Antibody variants against a PqqD family protein from Priestia

This site on a Priestia PqqD family protein posed a mixed chemical problem. Its helices and strands placed hydrophobic side chains close to charged ones and to exposed backbone, so an antibody had to cover the greasy surface without stranding the polar groups. Nothing was tested at the bench; all structures and effects on binding were computed.

Target: MTSYIQKGGYEVMEVDSEWVVLNPQAYTVTTLNEVGGYCWKVIENKKTLAEIIKAVAAYYNTEAELIKGDIQHFLNKLIDCGLVEQYAS

Starting antibody Fv: VH: EVQLVESGAEVKKPGSSVKVSCKASGDTFSLSGYSWVRQAPGQGLEWMGGILIFFLMINYAQKFQGRVTITADESTSTAYMELSSLRSEDTAVYYCARDTPTDSDDDDLRGAMGVWGQGTTVTVSS VL: QSALTQPASVSGSLGQSVTISCTGSSSDVGRLFYVSWYQQHPGKAPNLMIYDTNRASGVSNRFSGSKSGNTASLTISGLQAEDEADYYCSSRGGKDWDVFGGGTKLTVL

Here is the predicted structure of the unmutated complex.
């Protein structure tokens, strides 16, 4: 079972329902819309993919199956740019 | 089924900007990611940046950060890449590519660039 | 991954096999070293051949991908004239979503 968590040391700000995540080690800036920002907040603490999908689906009153692929794609891109760590349990 | 059609070739002066469009056919624009990749004459492929539409997540290659802007318009299913402060070294073919999850295990899905535009030639000369 | 290293060129005779390597600069092993392979003929856009160790849709079974440690390999068996092209690997950049290797020119003799 795989879990996800934000890597530490990032600065985050919200501007007009958009999120900006600053990675000072990589000197990168990542912007996210409101849904992306919520997903990012959910993984402040270690979460499984199922927990992340459930939290997002509940918050936006939508079905988990409809967003599963999007959430996984998003997490993979966060890992690809060094903002999220993946753990096997 | 998915096709990417890029805007036409451009000739630009140093110091100007260029904005290349990438129109996607199909109903899945909002569920997709798009990357911009360039290739100078006789050179290799260079990733410039990408966007994940559903989350409006944008990542710029460190080499181009500050000069490249990537945007999207969901109503027209079109992604855009704008490169500013053009130099002769920016002469290249600019490709857009669709980056979607491939069929694999849910825990380790990795997108690959499976669909490519035809490329847009940008020539920067005096 | 900050860099991917490919040989500049490889060659092989019709009907034989060649292997093109792609080596990451980090000590990644196994599951974290996810590499895609692209074929590019002159004047054409790149074409996805392999993602991780899977063939993309419509790609001949003469193409296969494998990995060991921080090295991925593209093997082309039964070489045909049409296989003469440039081949690029790509992987996650660690800071950028993607990074490409420098490319390998395959010459079919």
């Amino acid at each position: 079972m795989t879990s996800y968590i934000q890597k530490g040391g990032y600065e985050v700000m919200e501007v007009d329902s958009e999120w900006v995540v600053l990675n000072p080690q990589a000197y990168t800036v990542t912007t996210l819309n409101e849904v992306g920002g919520y997903c990012w907040k959910v993984i402040e603490n270690k979460k499984t993919l199922a927990e992340i999908i459930k939290a997002v689906a509940a918050y936006y009153n939508t079905e988990a199956e409809l967003i599963k692929g999007d959430i996984q794609h998003f997490l993979n891109k966060l890992i690809d740019c060094g903002l999220v760590e993946q753990y096997a349990s | 089924e998915v096709q990417l059609v890029e805007s036409g070739a451009e000739v630009k002066k140093p110091g100007s900007s260029v904005k290349v469009s990438c129109k996607a056919s199909g109903d899945t624009f909002s569920l997709s990611g798009y990357s911009w990749v360039r290739q100078a004459p006789g050179q290799g492929l260079e990733w410039m940046g990408g966007i994940l539409i559903f989350f409006l997540m944008i990542n710029y290659a460190q080499k181009f950060q500050g000069r490249v802007t990537i945007t999207a318009d969901e109503s027209t299913s079109t992604a855009y890449m704008e490169l500013s402060s053009l130099r002769s070294e920016d002469t290249a073919v600019y490709y857009c590519a669709r980056d979607t999850p491939t069929d694999s295990d849910d825990d380790d899905l990795r997108g690959a660039m499976g669909v490519w535009g035809q490329g847009t030639t940008v020539t920067v000369s005096s | 991954q900050s860099a991917l290293t490919q040989p500049a060129s490889v060659s092989g005779s019709l009907g034989q096999s060649v292997t093109i390597s792609c080596t990451g600069s980090s000590s990644d092993v196994g599951r974290l070293f996810y590499v895609s392979w692209y074929q590019q003929h002159p004047g054409k856009a790149p074409n996805l051949m392999i993602y991780d160790t899977n063939r993309a849709s419509g790609v001949s079974n003469r193409f296969s991908g494998s990995k060991s440690g921080n090295t991925a390999s593209l093997t082309i068996s039964g070489l045909q004239a049409e296989d003469e092209a440039d081949y690029y690997c790509s992987s996650r950049g660690g800071k950028d979503w993607d990074v490409f290797g420098g490319g390998t020119k395959l010459t079919v003799l």

Numbering runs sequentially along each chain. At the start, heavy-chain CDR-H2 lay against the hydrophobic surface around target Phe74, while heavy-chain CDR-H3 and light-chain CDR-L3 met the helix bearing target Lys77 and Asp80. Each round was built on and compared with the baseline, the best design up to that point.

In round 1, heavy-chain Leu52Ile brought a large predicted loss in complex formation. The leucine had rested against target His73 and Phe74, and the variant could not be placed reliably. Moving the branch closer to the backbone may have spoiled a close fit.

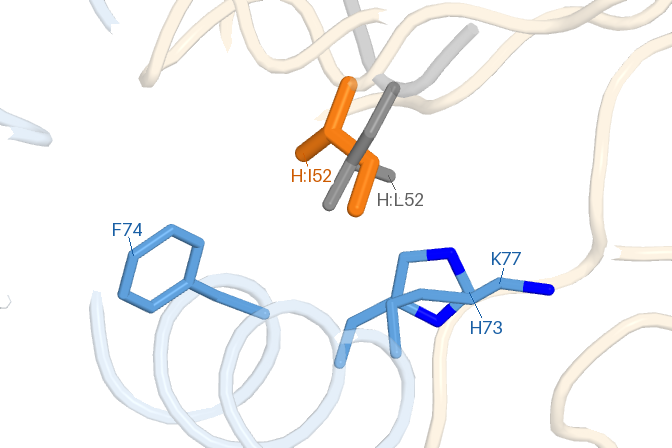
Heavy-chain Leu52Ile near target His73, Phe74 and Lys77, with the old side chain in gray, the new one in orange and target residues in blue. Each close-up shows one of several predicted models, with close polar atoms joined by dashes; the text follows the consensus of the predictions, so the two can differ.

Round 2 assessed heavy-chain Met57Ala, and the antibody was predicted to fall far below the baseline. The flexible methionine had reached target Thr30, Leu32, Phe74, Lys77 and Leu78, bridging strand and helix. No dependable complex emerged with alanine, whose methyl group presumably left that space unfilled.

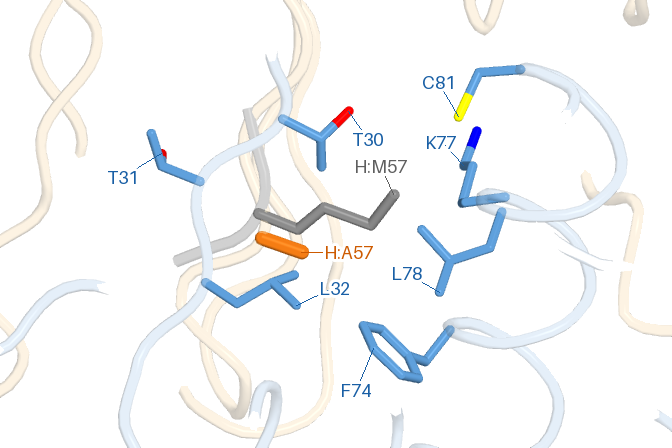
Heavy-chain Met57Ala among target Thr30, Leu32, Phe74, Lys77 and Leu78.

Heavy-chain Asp106Tyr was evaluated in round 3, and the prediction was strongly unfavorable. This CDR-H3 aspartate had only grazed target Gln72, and the variant's position on the target was uncertain. The contacts did not explain so large a loss.

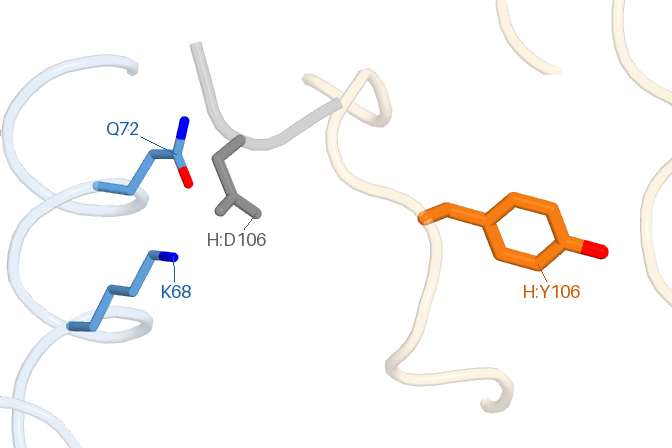
Heavy-chain Asp106Tyr, laid onto the baseline pose, near target Lys68 and Gln72.

In round 4, the modelled complex bearing heavy-chain Arg110Tyr/light-chain Lys95Tyr was about as tight as the baseline. Heavy-chain Arg110 had lain against target Asn76 and formed a salt bridge with Asp80, whereas tyrosine hardly reached either. Light-chain Tyr95 kept the lysine's contact with target Ala26 and added Cys81 and Gly82, but neighboring light-chain Gly94 lost its backbone hydrogen bonds to target Asp80 and Gly82. Gains and losses may have cancelled, and the pair was not kept.

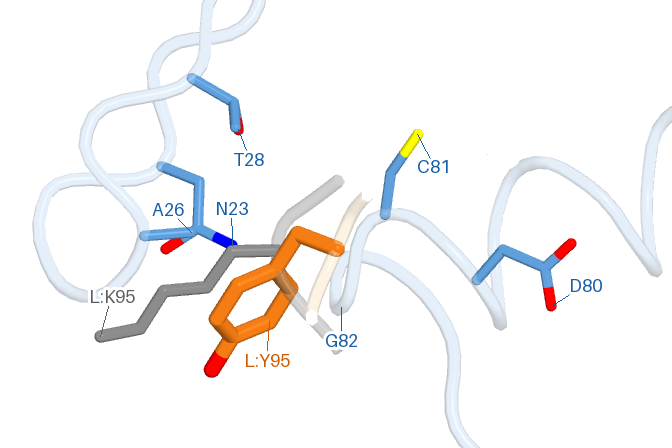
Light-chain Lys95Tyr near target Ala26, Thr28, Cys81 and Gly82.

With heavy-chain Leu56Gly/light-chain Lys95Tyr in round 5, the antibody was expected to outbind the baseline by a wide margin, and both mutations were carried forward. The tyrosine made the same trade as before. Heavy-chain Leu56 had leaned on target Asn33, while glycine only skimmed target residues 31 to 33. Nearby, heavy-chain Ile58 gained a backbone-to-backbone hydrogen bond with target Thr31 and heavy-chain Asn59 bonded to target Thr30, although heavy-chain Leu52 left target His73. Glycine plausibly let CDR-H2 settle along the strand, but neither mutation was tried alone.

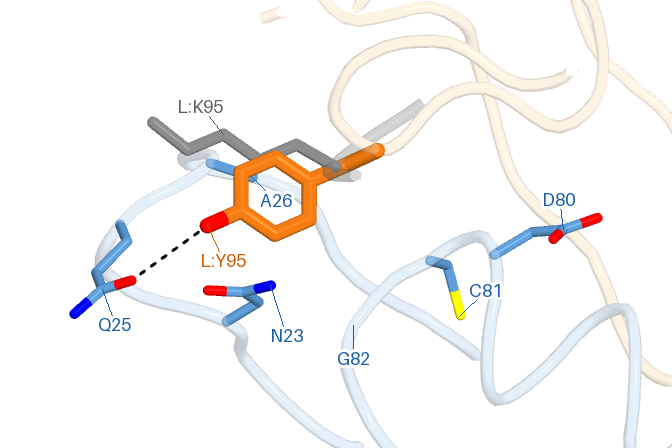
Light-chain Lys95Tyr near target Gln25, Ala26, Cys81 and Gly82.

The computed consequence of heavy-chain Gly56Lys in round 6 was a loss in binding. Lysine restored packing against target Asn33, and heavy-chain Leu52 and Phe54 regained target His73 and Asp70 respectively, but heavy-chain Phe55 lost target Cys39. A long side chain here apparently shifted the loop, with the added contacts failing to compensate.

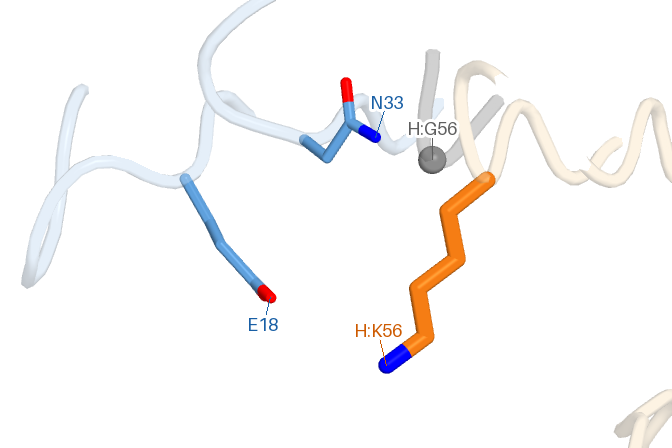
Heavy-chain Gly56Lys beside target Glu18 and Asn33.

Round 7 assessed heavy-chain Phe54Asn, which was predicted to perform like the baseline and was not kept. The ring's contact with target Val35 disappeared, while the backbone hydrogen bond to target Asn33 survived. That suggested the main chain mattered more here than the aromatic ring.

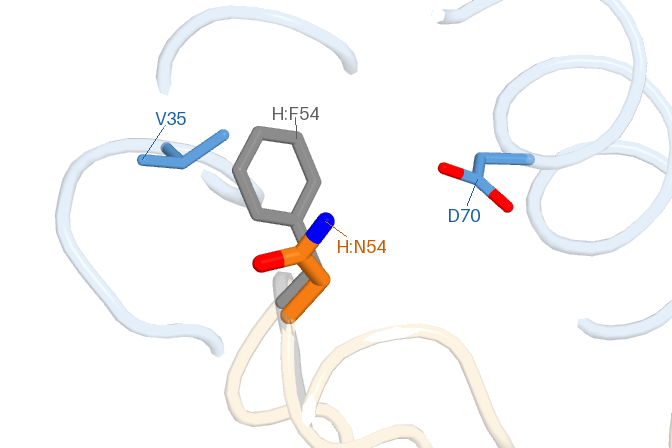
Heavy-chain Phe54Asn near target Val35 and Asp70.

For heavy-chain Leu109Phe in round 8, the predicted effect on binding was neutral. Phenylalanine preserved the backbone hydrogen bond to target Asn76 and added contact with Gln72. Laying a ring against a flexible polar side chain probably offered little, and leucine stayed.

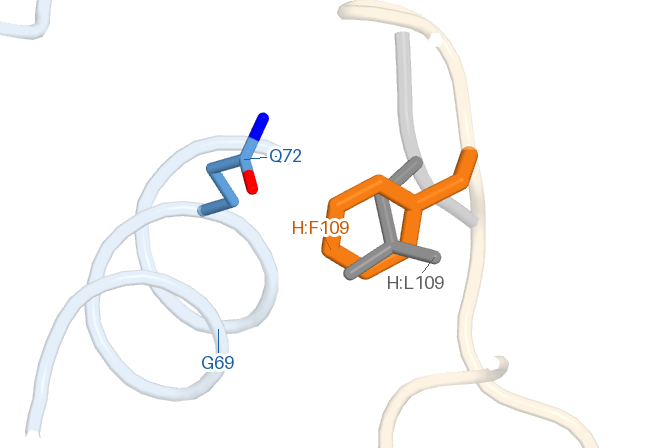
Heavy-chain Leu109Phe near target Gly69 and Gln72.

In round 9, the complex with heavy-chain Phe55Tyr/light-chain Leu32Thr/light-chain Tyr95Phe was modelled as no tighter or looser than the baseline. Heavy-chain Tyr55 kept the ring's seat among target Val35, Gly36, Cys39, Asp70, Ile71 and Phe74, adding hydrogen bonds to Asp70 and the Ile71 backbone. Light-chain Phe95 covered the same residues as tyrosine, and light-chain Thr32 gave up a faint contact with target Gln86. Elsewhere, heavy-chain Asn59 lost target Cys81, and heavy-chain Gln62 lost its bond to target Ala26. The new bonds may only have repaid the cost of burying a hydroxyl. None of these mutations was retained.

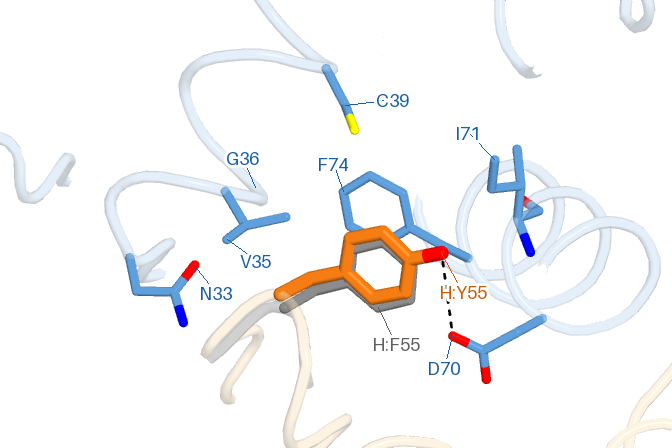
Heavy-chain Phe55Tyr among target Val35, Cys39, Asp70, Ile71 and Phe74.

With light-chain Arg92Pro in round 10, the antibody was predicted to outbind the baseline, and it took that role. Proline stayed against target Asp80 but gave up the arginine's salt bridge. Heavy-chain Gln65 gained contact with target Thr28 and a hydrogen bond to the Val29 backbone, while heavy-chain Asn59 lost packing against target Thr30. Proline restricts the backbone, so a better-held CDR-L3 may have been worth more than the ion pair.

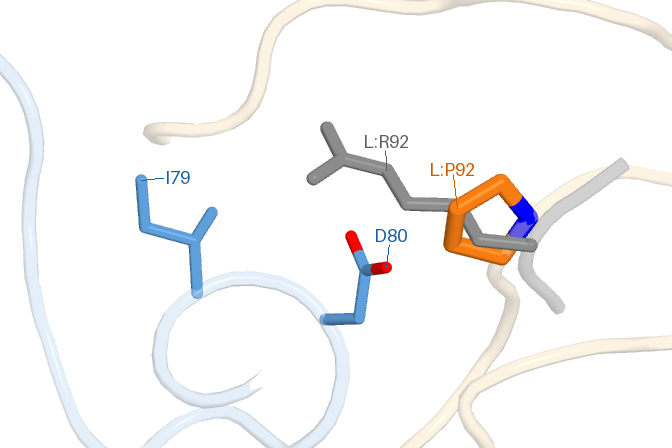
Light-chain Arg92Pro beside target Ile79 and Asp80.

Round 11 combined heavy-chain Leu52Arg/light-chain Pro92Tyr/light-chain Asp96His, with a large computed loss in binding. Heavy-chain Leu52 had contacted target Phe74 and Lys77, light-chain Pro92 had rested on target Asp80, and light-chain Asp96 had brushed that same aspartate. The variant gave no trustworthy arrangement. A positive charge beside a phenylalanine and a lysine was a reasonable suspect, but the blame could not be assigned to one mutation.

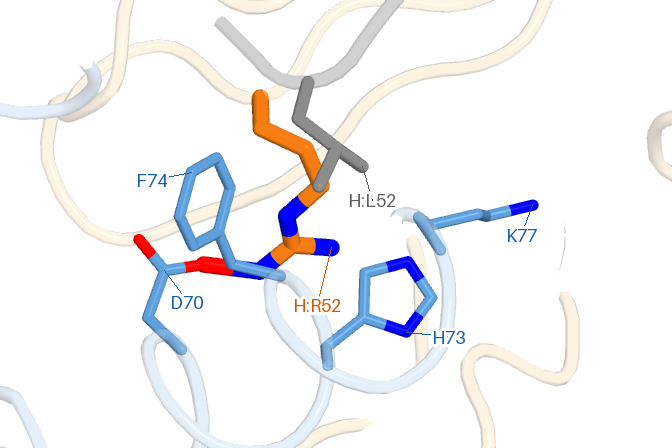
Heavy-chain Leu52Arg near target Asp70, His73, Phe74 and Lys77.

Round 12 assessed light-chain Arg31Leu/Thr53Ser/Trp97Phe, and the antibody was predicted to underperform the baseline. Light-chain residue 31 lost a marginal contact with target Ile79, and residue 53 made no lasting contact in either form. Light-chain Phe97 still met target Lys77 and added Cys81, and light-chain Tyr95 reached target Asn23. However, heavy-chain Gln65 let go of the target strand and heavy-chain Leu109 left target Gln72. The smaller ring may have altered how the Fv sat, though its effect was not isolated.

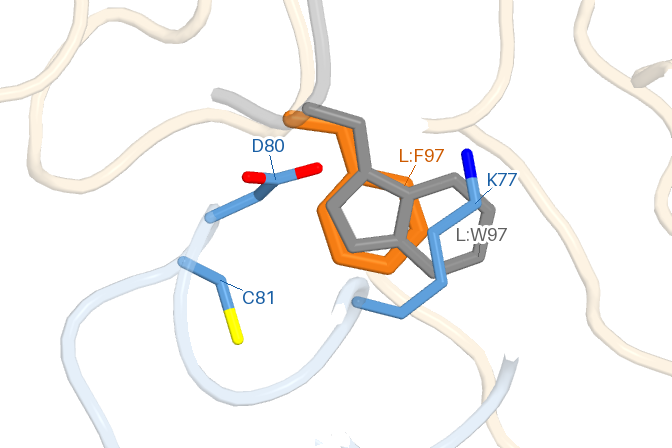
Light-chain Trp97Phe near target Lys77, Asp80 and Cys81.

Heavy-chain Leu109Glu/heavy-chain Gly111Pro/light-chain Trp97Phe was evaluated in round 13, and the prediction was unfavorable. The glutamate kept the backbone bond to target Asn76 but lost Gln72, while the proline pressed more closely on target His73. This time the phenylalanine made no steady contact, and heavy-chain Gln62 and Gln65 both lost target Thr28. Both sets lacking the tryptophan had fared worse, which implicated its removal without proving the case.

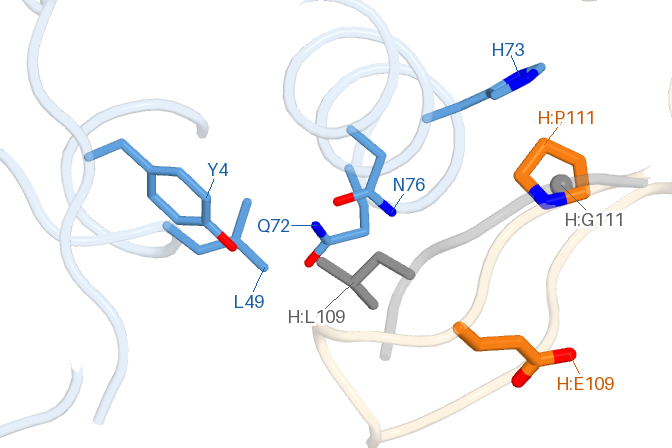
Heavy-chain Leu109Glu/Gly111Pro near target Gln72, His73 and Asn76.

In round 14, the complex bearing heavy-chain Leu31Arg/heavy-chain Phe54Leu/light-chain Tyr95Val was predicted to be tighter, and this variant became the baseline. Heavy-chain Leu31 had scarcely reached target Asp70, whereas arginine formed a salt bridge with it and a hydrogen bond to the Leu66 backbone. Heavy-chain Leu54 kept the backbone bond to target Asn33 and exchanged Val35 for Asp70. Light-chain Val95 held target Ala26 and traded Cys81 and Gly82 for Thr28. Light-chain Gly94 and Trp97 regained target Asp80, though heavy-chain Leu109 lost target Gln72. Both the new charge pair and a less crowded CDR-L3 could have contributed.

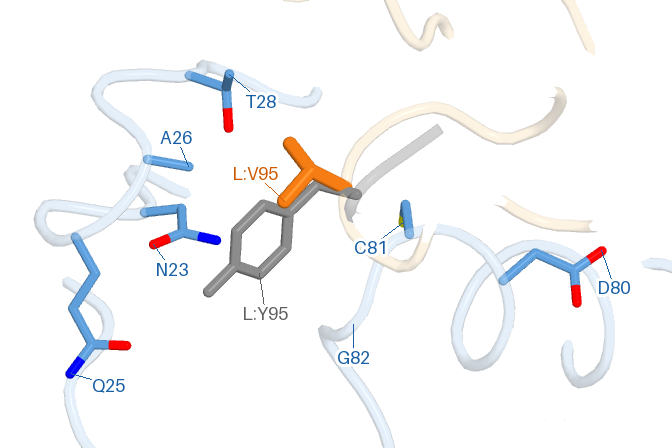
Light-chain Tyr95Val near target Ala26, Thr28, Asp80 and Cys81.

With light-chain Val95Phe in round 15, binding was expected to track the baseline closely. Phenylalanine retained target Ala26 but lost Thr28, and light-chain Gly94 lost its backbone bond to target Asp80. The position seemed to tolerate either size of hydrophobic side chain, and valine stayed.

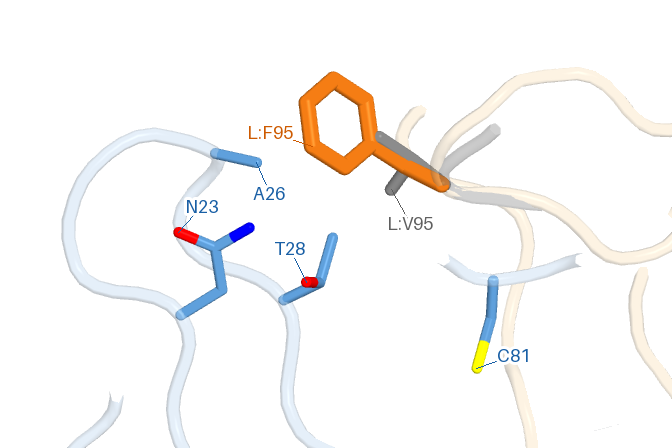
Light-chain Val95Phe near target Asn23, Ala26, Thr28 and Cys81.

In round 16, heavy-chain Ile53Gly/Asp99Gly produced a predicted loss in binding. Heavy-chain residue 53 only grazed target Asn33 before and after. Heavy-chain Asp99 had made a hydrogen bond to target His73 and a salt bridge with Lys77, and glycine made neither. Losing those partners was the simplest explanation, although the added glycines could also have loosened their loops.

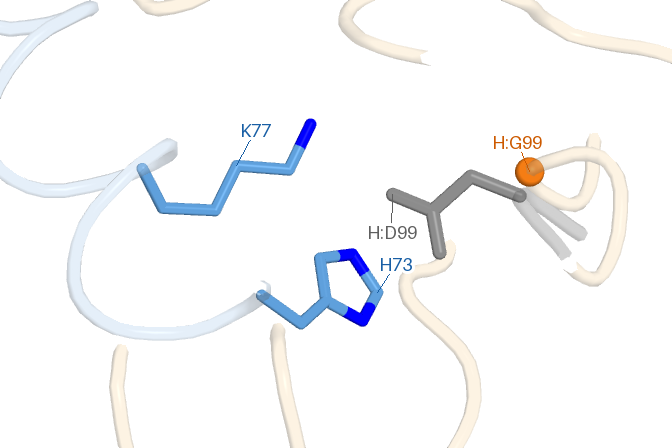
Heavy-chain Asp99Gly beside target His73 and Lys77.

The best design overall was that of round 14, which ranked far above the start in predicted binding. It carried heavy-chain Leu31Arg/Phe54Leu/Leu56Gly and light-chain Arg92Pro/Lys95Val.

Its sequence: VH: EVQLVESGAEVKKPGSSVKVSCKASGDTFSRSGYSWVRQAPGQGLEWMGGILILFGMINYAQKFQGRVTITADESTSTAYMELSSLRSEDTAVYYCARDTPTDSDDDDLRGAMGVWGQGTTVTVSS VL: QSALTQPASVSGSLGQSVTISCTGSSSDVGRLFYVSWYQQHPGKAPNLMIYDTNRASGVSNRFSGSKSGNTASLTISGLQAEDEADYYCSSPGGVDWDVFGGGTKLTVL

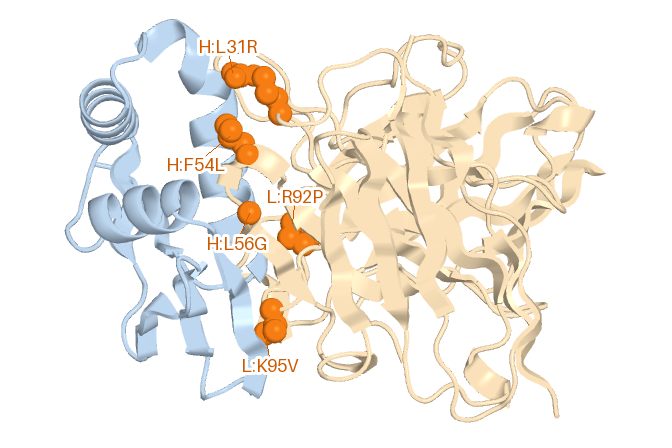
The whole final complex, with the target in pale blue, the antibody in pale orange and side chains that differ from the start as orange spheres.

Taken together, the predictions favored a hydrophobic CDR-H2 core around target Phe74, with leucine at heavy-chain 52, an aromatic ring at 55 and the long methionine at 57. Glycine at heavy-chain 56 appeared to help that loop lie along the target strand, while heavy-chain 54 bonded through its backbone and accepted varied side chains. Around the core, the favored design matched charges, pairing heavy-chain Arg31, Asp99 and Arg110 with target Asp70, Lys77 and Asp80 respectively. On the light chain, the predictions favored proline at 92, allowed valine or an aromatic ring at 95, and probably preferred tryptophan at 97.

They argued against isoleucine and possibly arginine at heavy-chain 52, a long side chain at 56, truncation at 57 and probably 99, and tyrosine at 106. Extra contacts alone were a poor guide to predicted binding, which seemed to depend as much on how each loop sat against the target.